The starting design was a nanobody directed at the recombination protein NinB from Pseudomonadota.

Target sequence: MRDAIAAKQLWAFLRANWHALAVAGKPLAVTVAEHKAKRSGEQNRLYWALLAEVAESAWVDGRQFSRDAWHAHFAGEFIGFEETPGGHRVPISTTTLSVAEFSTYIERVQQYASEHLGIETCIA

Starting nanobody: QVQLVESGGGLVQAGGSLRLSCAASGSTRFQDRMGWYRQAPGKERELVAAINIIGRTDYADSVKGRFTISRDNAKNTVYLQMNSLKPEDTAVYYCNFRSWFATTNNSGYYEYWGKGTPVTVSS

Predicted starting complex, target first:
């Protein structure tokens, strides 16, 4: 809840509706929690939609790869790798990126898909 | 074909500074990794600094805190700011650009090297 107008509107809705809903056997539950801005929720959905299209459309050396395989590939190639305790390399998680870094990363993945895989970059 | 054009090298006194630049001409692609390597006479070429597309950097231990790599994606240009130069920094400095590709039948890297720019740090 971001301002006094939104607070007044919530209160007006609760006051107008709580009794009727309770009598109808549909009582309201109200949860109050700290609002946390999710990092790029819309960006994350667009990214995974892009990867799904890559997984369905792209062929590399006569094979298709899963959405998760493409994710690991792009993260490794464009962000980097870290070592496991066993000495293997794994891609750095995209969850470690700032909003700005993630935007740049997605743009690079979109450009790669368009240039090298022939996949449309316009994912609404 | 992509050509890498290096500039900014030369002779400098110990404790001085230089700024190297390397621009790609004719490129239409993002460079996934840009970097600087150096080779002193009689030694192997070694990584000095690298920067990826999102701006994360990697430095050789011998230059940490003295050298700063940066990139300008719009100009396809990488920079190396070299401060507090020492005689052991004397070498030929090479820029390196790298991008990954894959097609239905092939995969690999486009990799480009500059011709090198000499840096001499006098004591």
């Amino acid at each position: 809840m971001r301002d006094a107008i939104a607070a007044k509107q919530l209160w007006a809705f609760l006051r107008a509706n709580w009794h009727a809903l309770a009598v109808a056997g549909k009582p309201l539950a109200v949860t109050v929690a700290e609002h946390k801005a999710k990092r790029s929720g819309e960006q994350n959905r667009l990214y995974w939609a892009l990867l799904a299209e890559v997984a369905e459309s792209a062929w590399v050396d006569g094979r298709q790869f899963s959405r998760d395989a493409w994710h690991a590939h792009f993260a490794g190639e464009f962000i980097g790798f870290e070592e496991t305790p066993g000495g293997h390399r794994v891609p750095i998680s995209t969850t470690t990126l700032s909003v700005a870094e993630f935007s740049t990363y997605i743009e690079r993945v979109q450009q790669y898909a368009s240039e090298h895989l022939g996949i449309e970059t316009c994912i609404a | 074909q992509v050509q890498l054009v290096e500039s900014g090298g030369g002779l400098v006194q110990a404790g001085g500074s230089l700024r190297l630049s390397c621009a790609a001409s004719g490129s239409t692609r993002f460079q996934d990794r840009m970097g600087w390597y150096r080779q002193a006479p009689g030694k192997e070429r070694e990584l000095v600094a690298a920067i990826n597309i999102i701006g994360r950097t990697d430095y050789a231990d011998s230059v940490k805190g003295r050298f700063t790599i940066s990139r300008d994606n719009a100009k396809n240009t990488v920079y190396l700011q070299m401060n507090s130069l020492k005689p052991e920094d004397t070498a030929v400095y090479y820029c390196n650009f790298r991008s990954w590709f894959a097609t239905t039948n092939n995969s690999g890297y486009y990799e480009y090297w500059g011709k090198g720019t000499p840096v001499t740090v006098s004591s």

All structures and binding outcomes described here were computed predictions, not measurements. Residues are numbered sequentially along each chain, without an antibody numbering scheme.

The nanobody sat against a largely helical surface. Its CDR1 reached target Phe78, Arg108, Gln111 and His116, while CDR2 lay around target Phe78 and Ile79 and formed a salt bridge with Glu101. CDR3 rested on target His73, Glu77 and Tyr112 and hydrogen-bonded to the target loop at Asp61 and Gly62. Each candidate was built on and compared with the baseline, the best design up to that point.

## Candidate 1: Ile53Asn

Binder Ile53, in CDR2, rested against target Phe78 and Arg108. Engineered into the baseline, Ile53Asn loosened predicted binding and was dropped. The variant could not be placed reliably on the target. A polar amide probably made a poor substitute for hydrocarbon beside the phenyl ring.

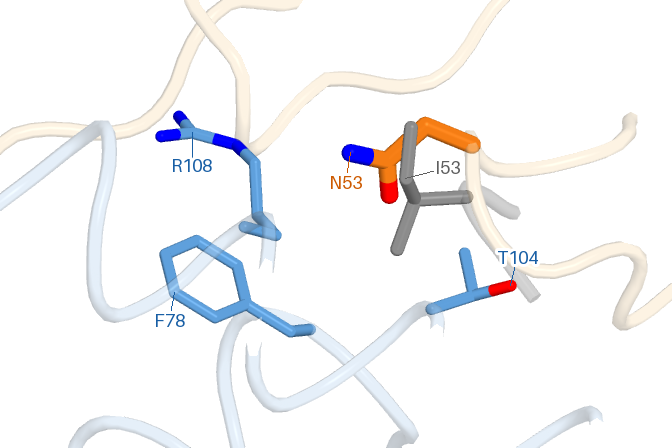
Ile53Asn is overlaid on the earlier pose, with the old side chain gray, the new one orange, and target Phe78, Thr104 and Arg108 blue. Each close-up shows one of several predicted models, with close polar atoms joined by dashes; only those that persist from model to model count as bonds in the text.

## Candidate 2: Ser107Asp

Binder Ser107, in CDR3, only grazed target Asp61. What Ser107Asp did was reduce predicted binding, so serine stayed. No dependable binding geometry emerged, though repulsion between neighbouring carboxylates was a plausible cause.

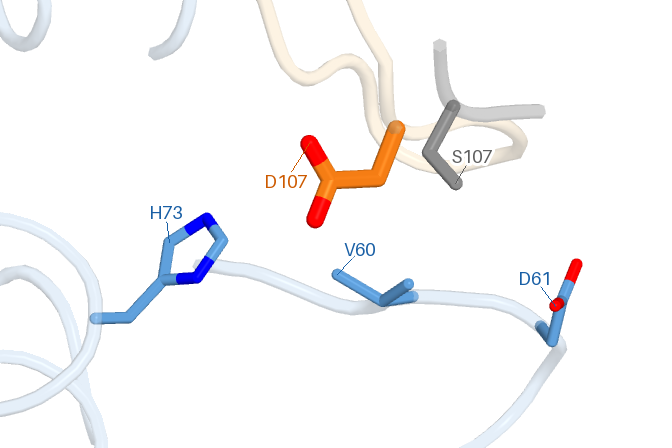
Ser107Asp is shown with target Val60, Asp61 and His73.

## Candidate 3: Arg29Trp

In CDR1, binder Arg29 lay against target His116. With Arg29Trp, the modelled interaction was undermined, and the baseline stood. The variant's position was uncertain; a rigid indole may have fitted less easily than flexible arginine.

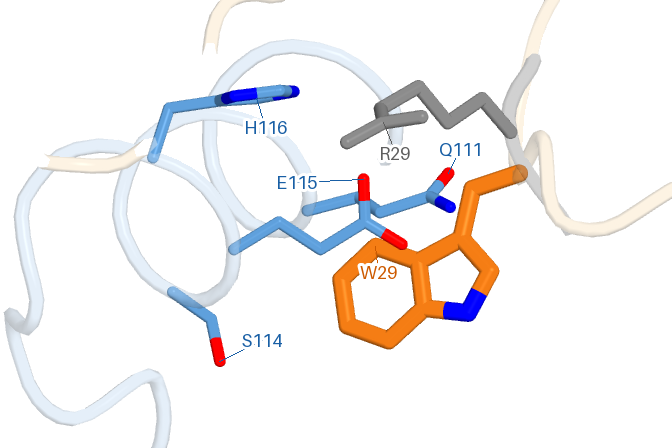
Arg29Trp is overlaid on the earlier pose beside target Gln111, Ser114, Glu115 and His116.

## Candidate 4: Phe101Tyr

Binder Phe101, in CDR3, made marginal contact with target Tyr112. The Phe101Tyr replacement weakened predicted binding and was set aside. The complex was too uncertain for its contacts to explain the cost of one added hydroxyl.

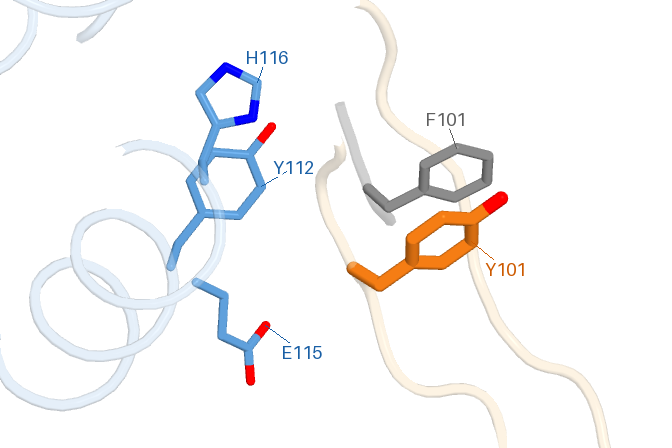
Phe101Tyr is shown with target Tyr112, Glu115 and His116.

## Candidate 5: Ser99Leu

Binder Ser99, also in CDR3, just brushed target Arg108. The effect of Ser99Leu was to reduce computed binding, and the starting design remained the baseline. No convincing arrangement was found, so crowding by the larger leucine was only a guess.

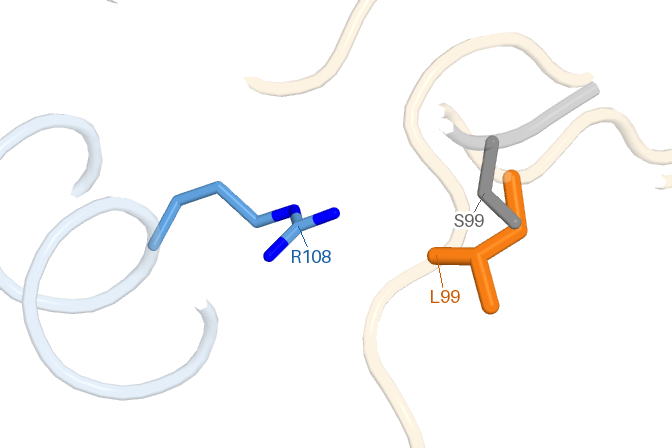
Ser99Leu is shown with target Arg108.

## Candidate 6: Asp32Leu

Binder Asp32, in CDR1, touched target Phe78 and formed a salt bridge with Arg108. Owing to Asp32Leu, the predicted interaction was reinforced, and this design became the baseline.

Leucine gave up the salt bridge but stayed against target Phe78. Binder Phe30 gained packing with target Tyr112 and His116, and binder Asn52 gained a hydrogen bond to the target's Phe78 backbone. Binder Ile54 and Trp100 lost contact with target Glu101 and Glu77, respectively. A nonpolar neighbour for the aromatic ring was apparently worth more than the charge pair.

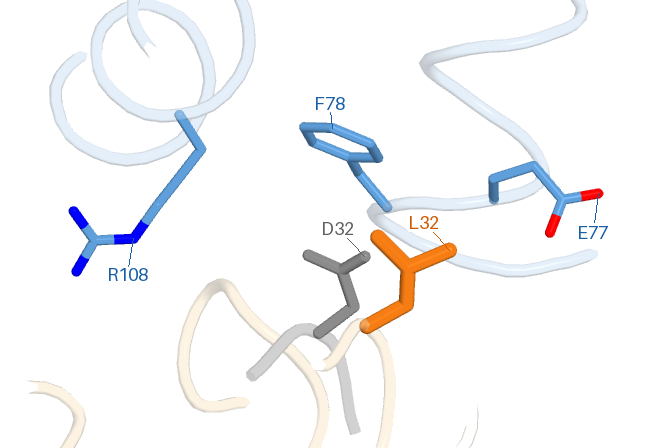
Asp32Leu is shown with target Glu77, Phe78 and Arg108.

## Candidate 7: Trp100Gln

Binder Trp100, in CDR3, now nestled against target Trp70, His73 and Tyr112, with its backbone hydrogen-bonded to that tyrosine. Introduced into the baseline, Trp100Gln loosened predicted binding and was not kept.

Glutamine hydrogen-bonded to target His116, but binder Phe101 lost contact with that histidine, and binder Thr104 lost its backbone bonds to target Asp61 and Gly62. The broad indole probably both covered the aromatic patch and held CDR3 in register.

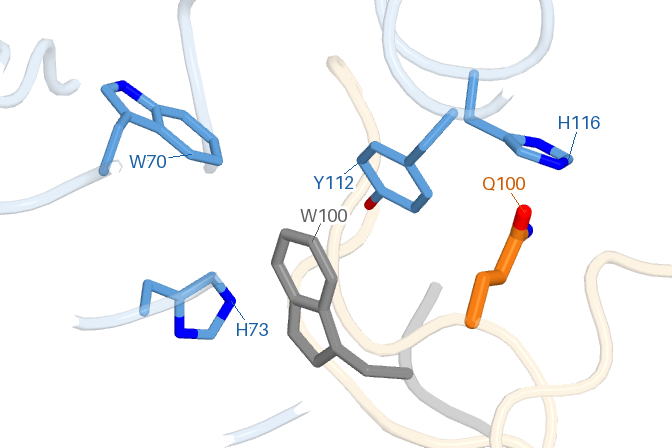
Trp100Gln is shown with target Trp70, His73, Tyr112 and His116.

## Candidate 8: Phe30Met and Ala102Gly

Binder Phe30, in CDR1, contacted target Gln111, Tyr112, Glu115 and His116. Binder Ala102, in CDR3, touched target Val60 and bonded through its backbone to Tyr112. What Phe30Met and Ala102Gly did together was boost predicted binding, and both were carried forward.

Methionine packed against target Arg108, Gln111, Tyr112 and His116, and its backbone hydrogen-bonded to His116. Glycine retained only glancing contacts, while binder Trp100 gained target Val60. A flexible side chain may have followed the helix better, and losing a methyl may have let CDR3 settle, but neither replacement was tested alone.

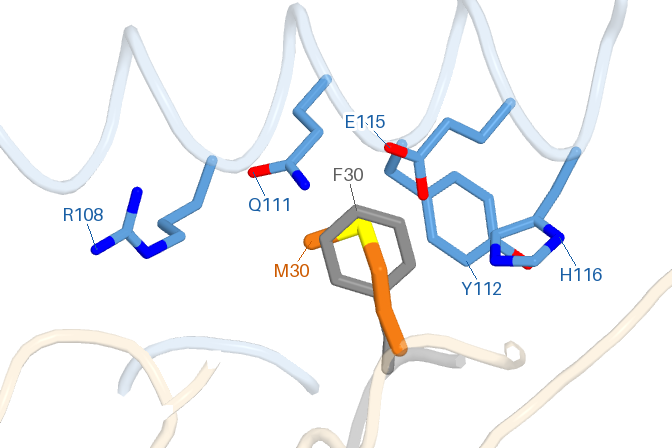
Phe30Met is shown with target Arg108, Gln111, Tyr112, Glu115 and His116.

## Candidate 9: Ile53Tyr and Thr104Ile

Binder Ile53 still lay on target Phe78 and Arg108. Binder Thr104, in CDR3, touched target Trp59 and paired backbone to backbone with Asp61 and Gly62. With Ile53Tyr and Thr104Ile, the modelled interaction was severely undermined, and the pair was discarded. No trustworthy pose resulted, and this candidate alone could not separate the two effects.

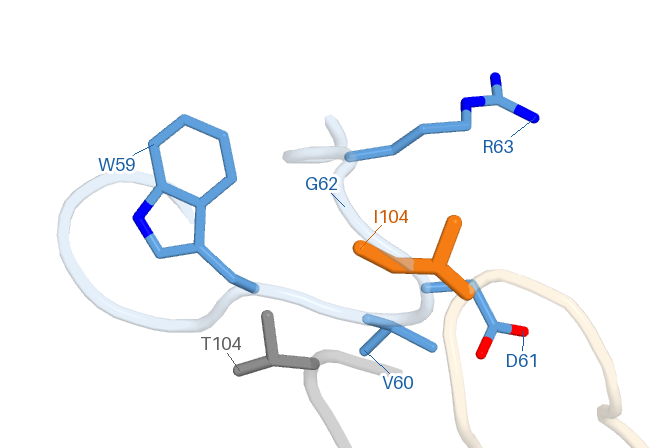
Binder Thr104Ile is overlaid on the earlier pose beside target Trp59, Val60, Asp61, Gly62 and Arg63.

## Candidate 10: Tyr109Arg

Binder Tyr109, in CDR3, both leaned on target Glu77 and hydrogen-bonded to it. Built into the baseline, Tyr109Arg greatly loosened predicted binding, so tyrosine stayed. The variant had no well-defined placement. Although arginine can pair with glutamate, opposite charge seemingly could not replace the ring and its hydroxyl.

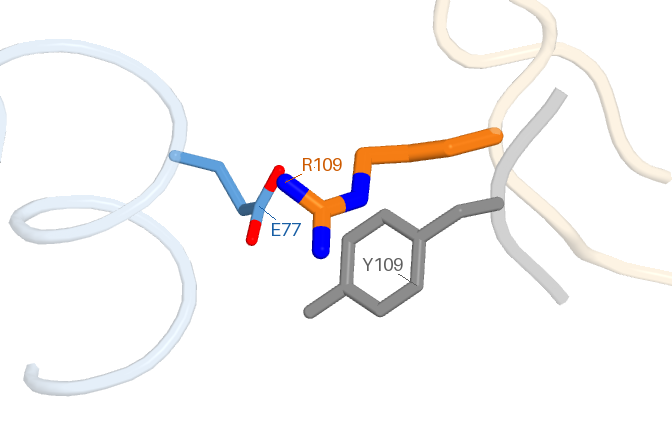
Tyr109Arg is shown with target Glu77.

## Candidate 11: Thr103Tyr

Binder Thr103, in CDR3, shared a main-chain hydrogen bond with target Asp61. What Thr103Tyr did was cut predicted binding sharply, and it was rejected.

Tyrosine found no lasting contact. Binder Met30 gained target Phe78, but binder Trp100 lost its packing with target Val60 and Trp70 and its backbone bond to Tyr112. The bulky ring probably distorted CDR3, suggesting that side-chain choice mattered even where the backbone made the contact.

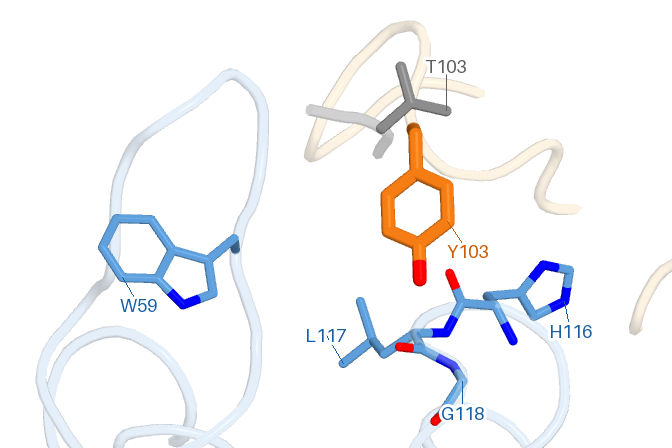
Thr103Tyr is shown with target Trp59, His116, Leu117 and Gly118.

## Candidate 12: Asn52Met

Binder Asn52, in CDR2, hydrogen-bonded to the target backbone at Phe78 and Ile79. Through Asn52Met, the predicted interaction was strengthened, and the replacement joined the baseline.

Methionine packed against those same two residues. Binder Leu32 also gained target Tyr112, and binder Ile54 gained target Phe78. As at binder position 32, trading a polar interaction for nonpolar coverage appeared to suit this hydrophobic patch.

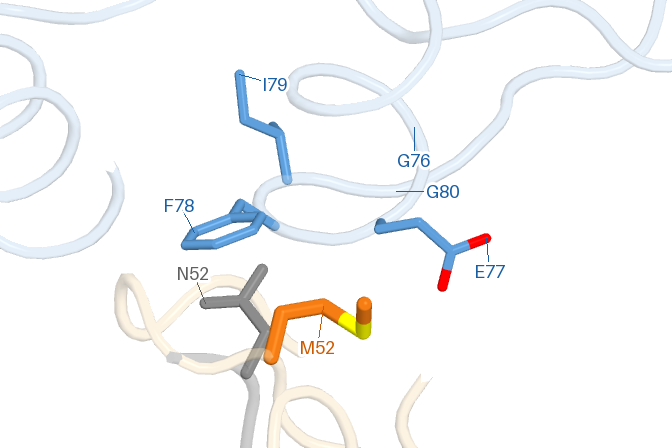
Asn52Met is shown with target Gly76, Glu77, Phe78, Ile79 and Gly80.

## Candidate 13: Ile53Leu

Binder Ile53 continued to contact target Phe78 and Arg108. Placed in the baseline, Ile53Leu greatly weakened predicted binding and was dropped.

Leucine kept both partners, yet binder Met30 lost its packing with target Arg108 and His116, and binder Phe101 lost target Tyr112. Moving the side chain's branch point may have shifted how the nanobody sat, implying that shape mattered as well as hydrophobicity.

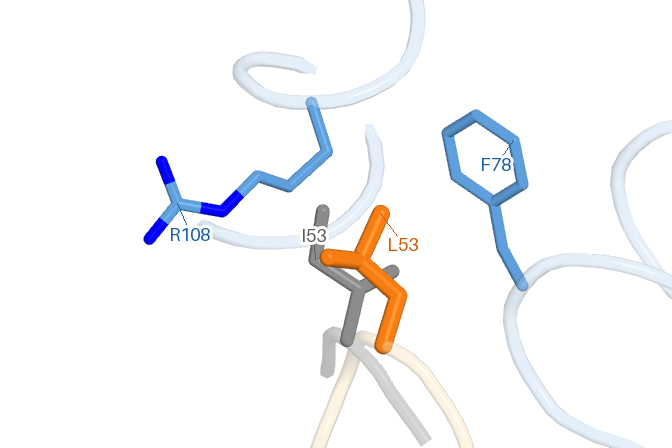
Ile53Leu is shown with target Phe78 and Arg108.

## Candidate 14: Ile53Tyr

The same binder isoleucine, against target Phe78 and Arg108, was next replaced by tyrosine with no accompanying change. The effect of Ile53Tyr was a large reduction in predicted binding, and the baseline held.

No reliable complex emerged, perhaps because the ring was too large for the site. This replacement could therefore have accounted for the result of candidate 9, leaving the effect of binder Thr104Ile unknown.

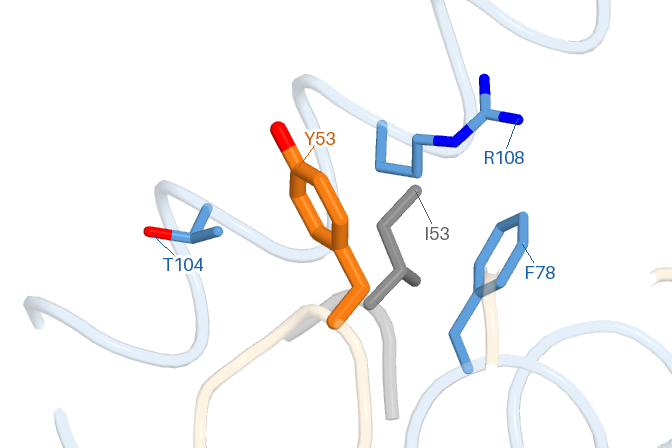
Ile53Tyr is shown with target Phe78, Thr104 and Arg108.

## Candidate 15: Ser107Tyr and Tyr109His

Binder Ser107 by now hydrogen-bonded to target Asp61 through both backbone and side chain, while binder Tyr109 held target Glu77. Due to Ser107Tyr and Tyr109His, the computed interaction was badly undermined, and neither was kept.

The new tyrosine touched target Val60 and His73 and hydrogen-bonded to the latter, but the Asp61 bonds were gone. Histidine lay against target Glu77 without a hydrogen bond. Binder Arg98 gained a salt bridge to that glutamate and binder Met30 reached target Phe78, but binder Arg29 and Met30 both lost target His116. These losses probably outweighed the gains, though neither replacement could be singled out.

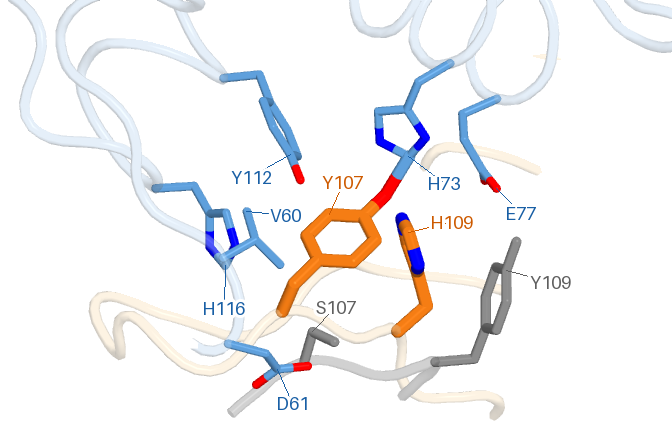
Ser107Tyr and Tyr109His are shown with target Val60, Asp61, His73, Glu77, Tyr112 and His116.

## Candidate 16: Tyr109Lys

Binder Tyr109 again began with its packing and hydrogen bond to target Glu77. Engineered into the baseline, Tyr109Lys loosened predicted binding substantially and was discarded.

Lysine made no persistent target contact. Binder Met30 gained target Phe78, but binder Trp100 came away from target Val60, Trp70 and His73. Together with the arginine and histidine variants, this suggested that tyrosine helped support the bound shape of CDR3.

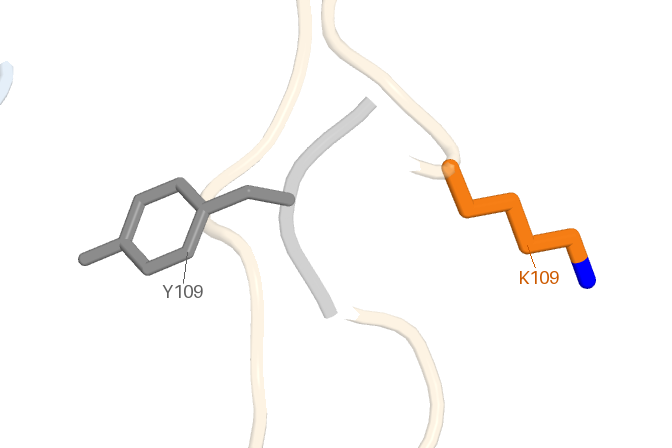
Tyr109Lys is shown with the old binder overlaid on the new pose and no target residue near enough to draw.

## The resulting design

The best design was candidate 12, carrying Phe30Met, Asp32Leu, Asn52Met and Ala102Gly. Its predicted binding was far better than that of the starting nanobody, and its interface was modelled with confidence.

Final nanobody: QVQLVESGGGLVQAGGSLRLSCAASGSTRMQLRMGWYRQAPGKERELVAAIMIIGRTDYADSVKGRFTISRDNAKNTVYLQMNSLKPEDTAVYYCNFRSWFGTTNNSGYYEYWGKGTPVTVSS

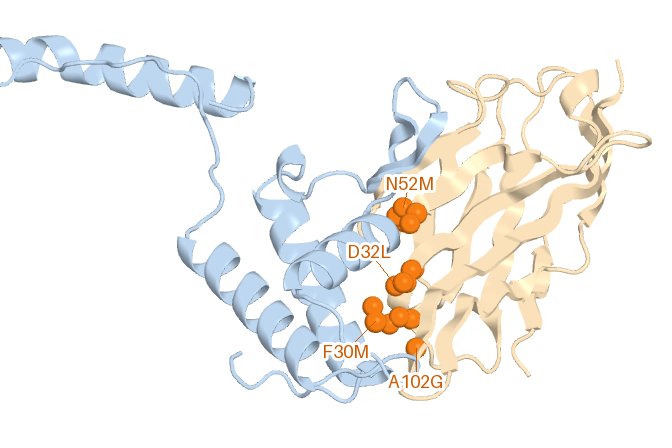
The whole final complex is shown with the target pale blue, the binder pale orange and the side chains that differ from the start as orange spheres.

## What NinB asked of a binder

The predictions favoured nonpolar coverage of target Phe78 and Ile79, supplied by binder Leu32, Met52, Ile53 and Ile54, even at the price of a salt bridge or hydrogen bonds. Shape counted too: at binder position 53, isoleucine outperformed asparagine, leucine and tyrosine. Binder Met30, favoured together with Gly102, followed the target helix from Arg108 to His116. Binder Arg56 paired with target Glu101, although, like binder Ile54, it was never varied.

In CDR3, the predictions favoured keeping the large aromatic Trp100 against target Val60, Trp70 and His73, and the ring and hydroxyl of binder Tyr109 against target Glu77. Binder Thr103, Thr104, Asn106 and Ser107 held the target loop around Asp61, mostly through backbone hydrogen bonds, and compact, neutral polar side chains appeared to suit that stretch.

The binder changes to avoid, on these predictions, were positive charge at 109, an acid at 107, glutamine at 100, and the larger side chains tried at 29, 99, 101 and 103. Overall, the modelled site preferred well-fitted aliphatic packing from CDR1 and CDR2, with the aromatic anchors and backbone pairing of CDR3 left intact.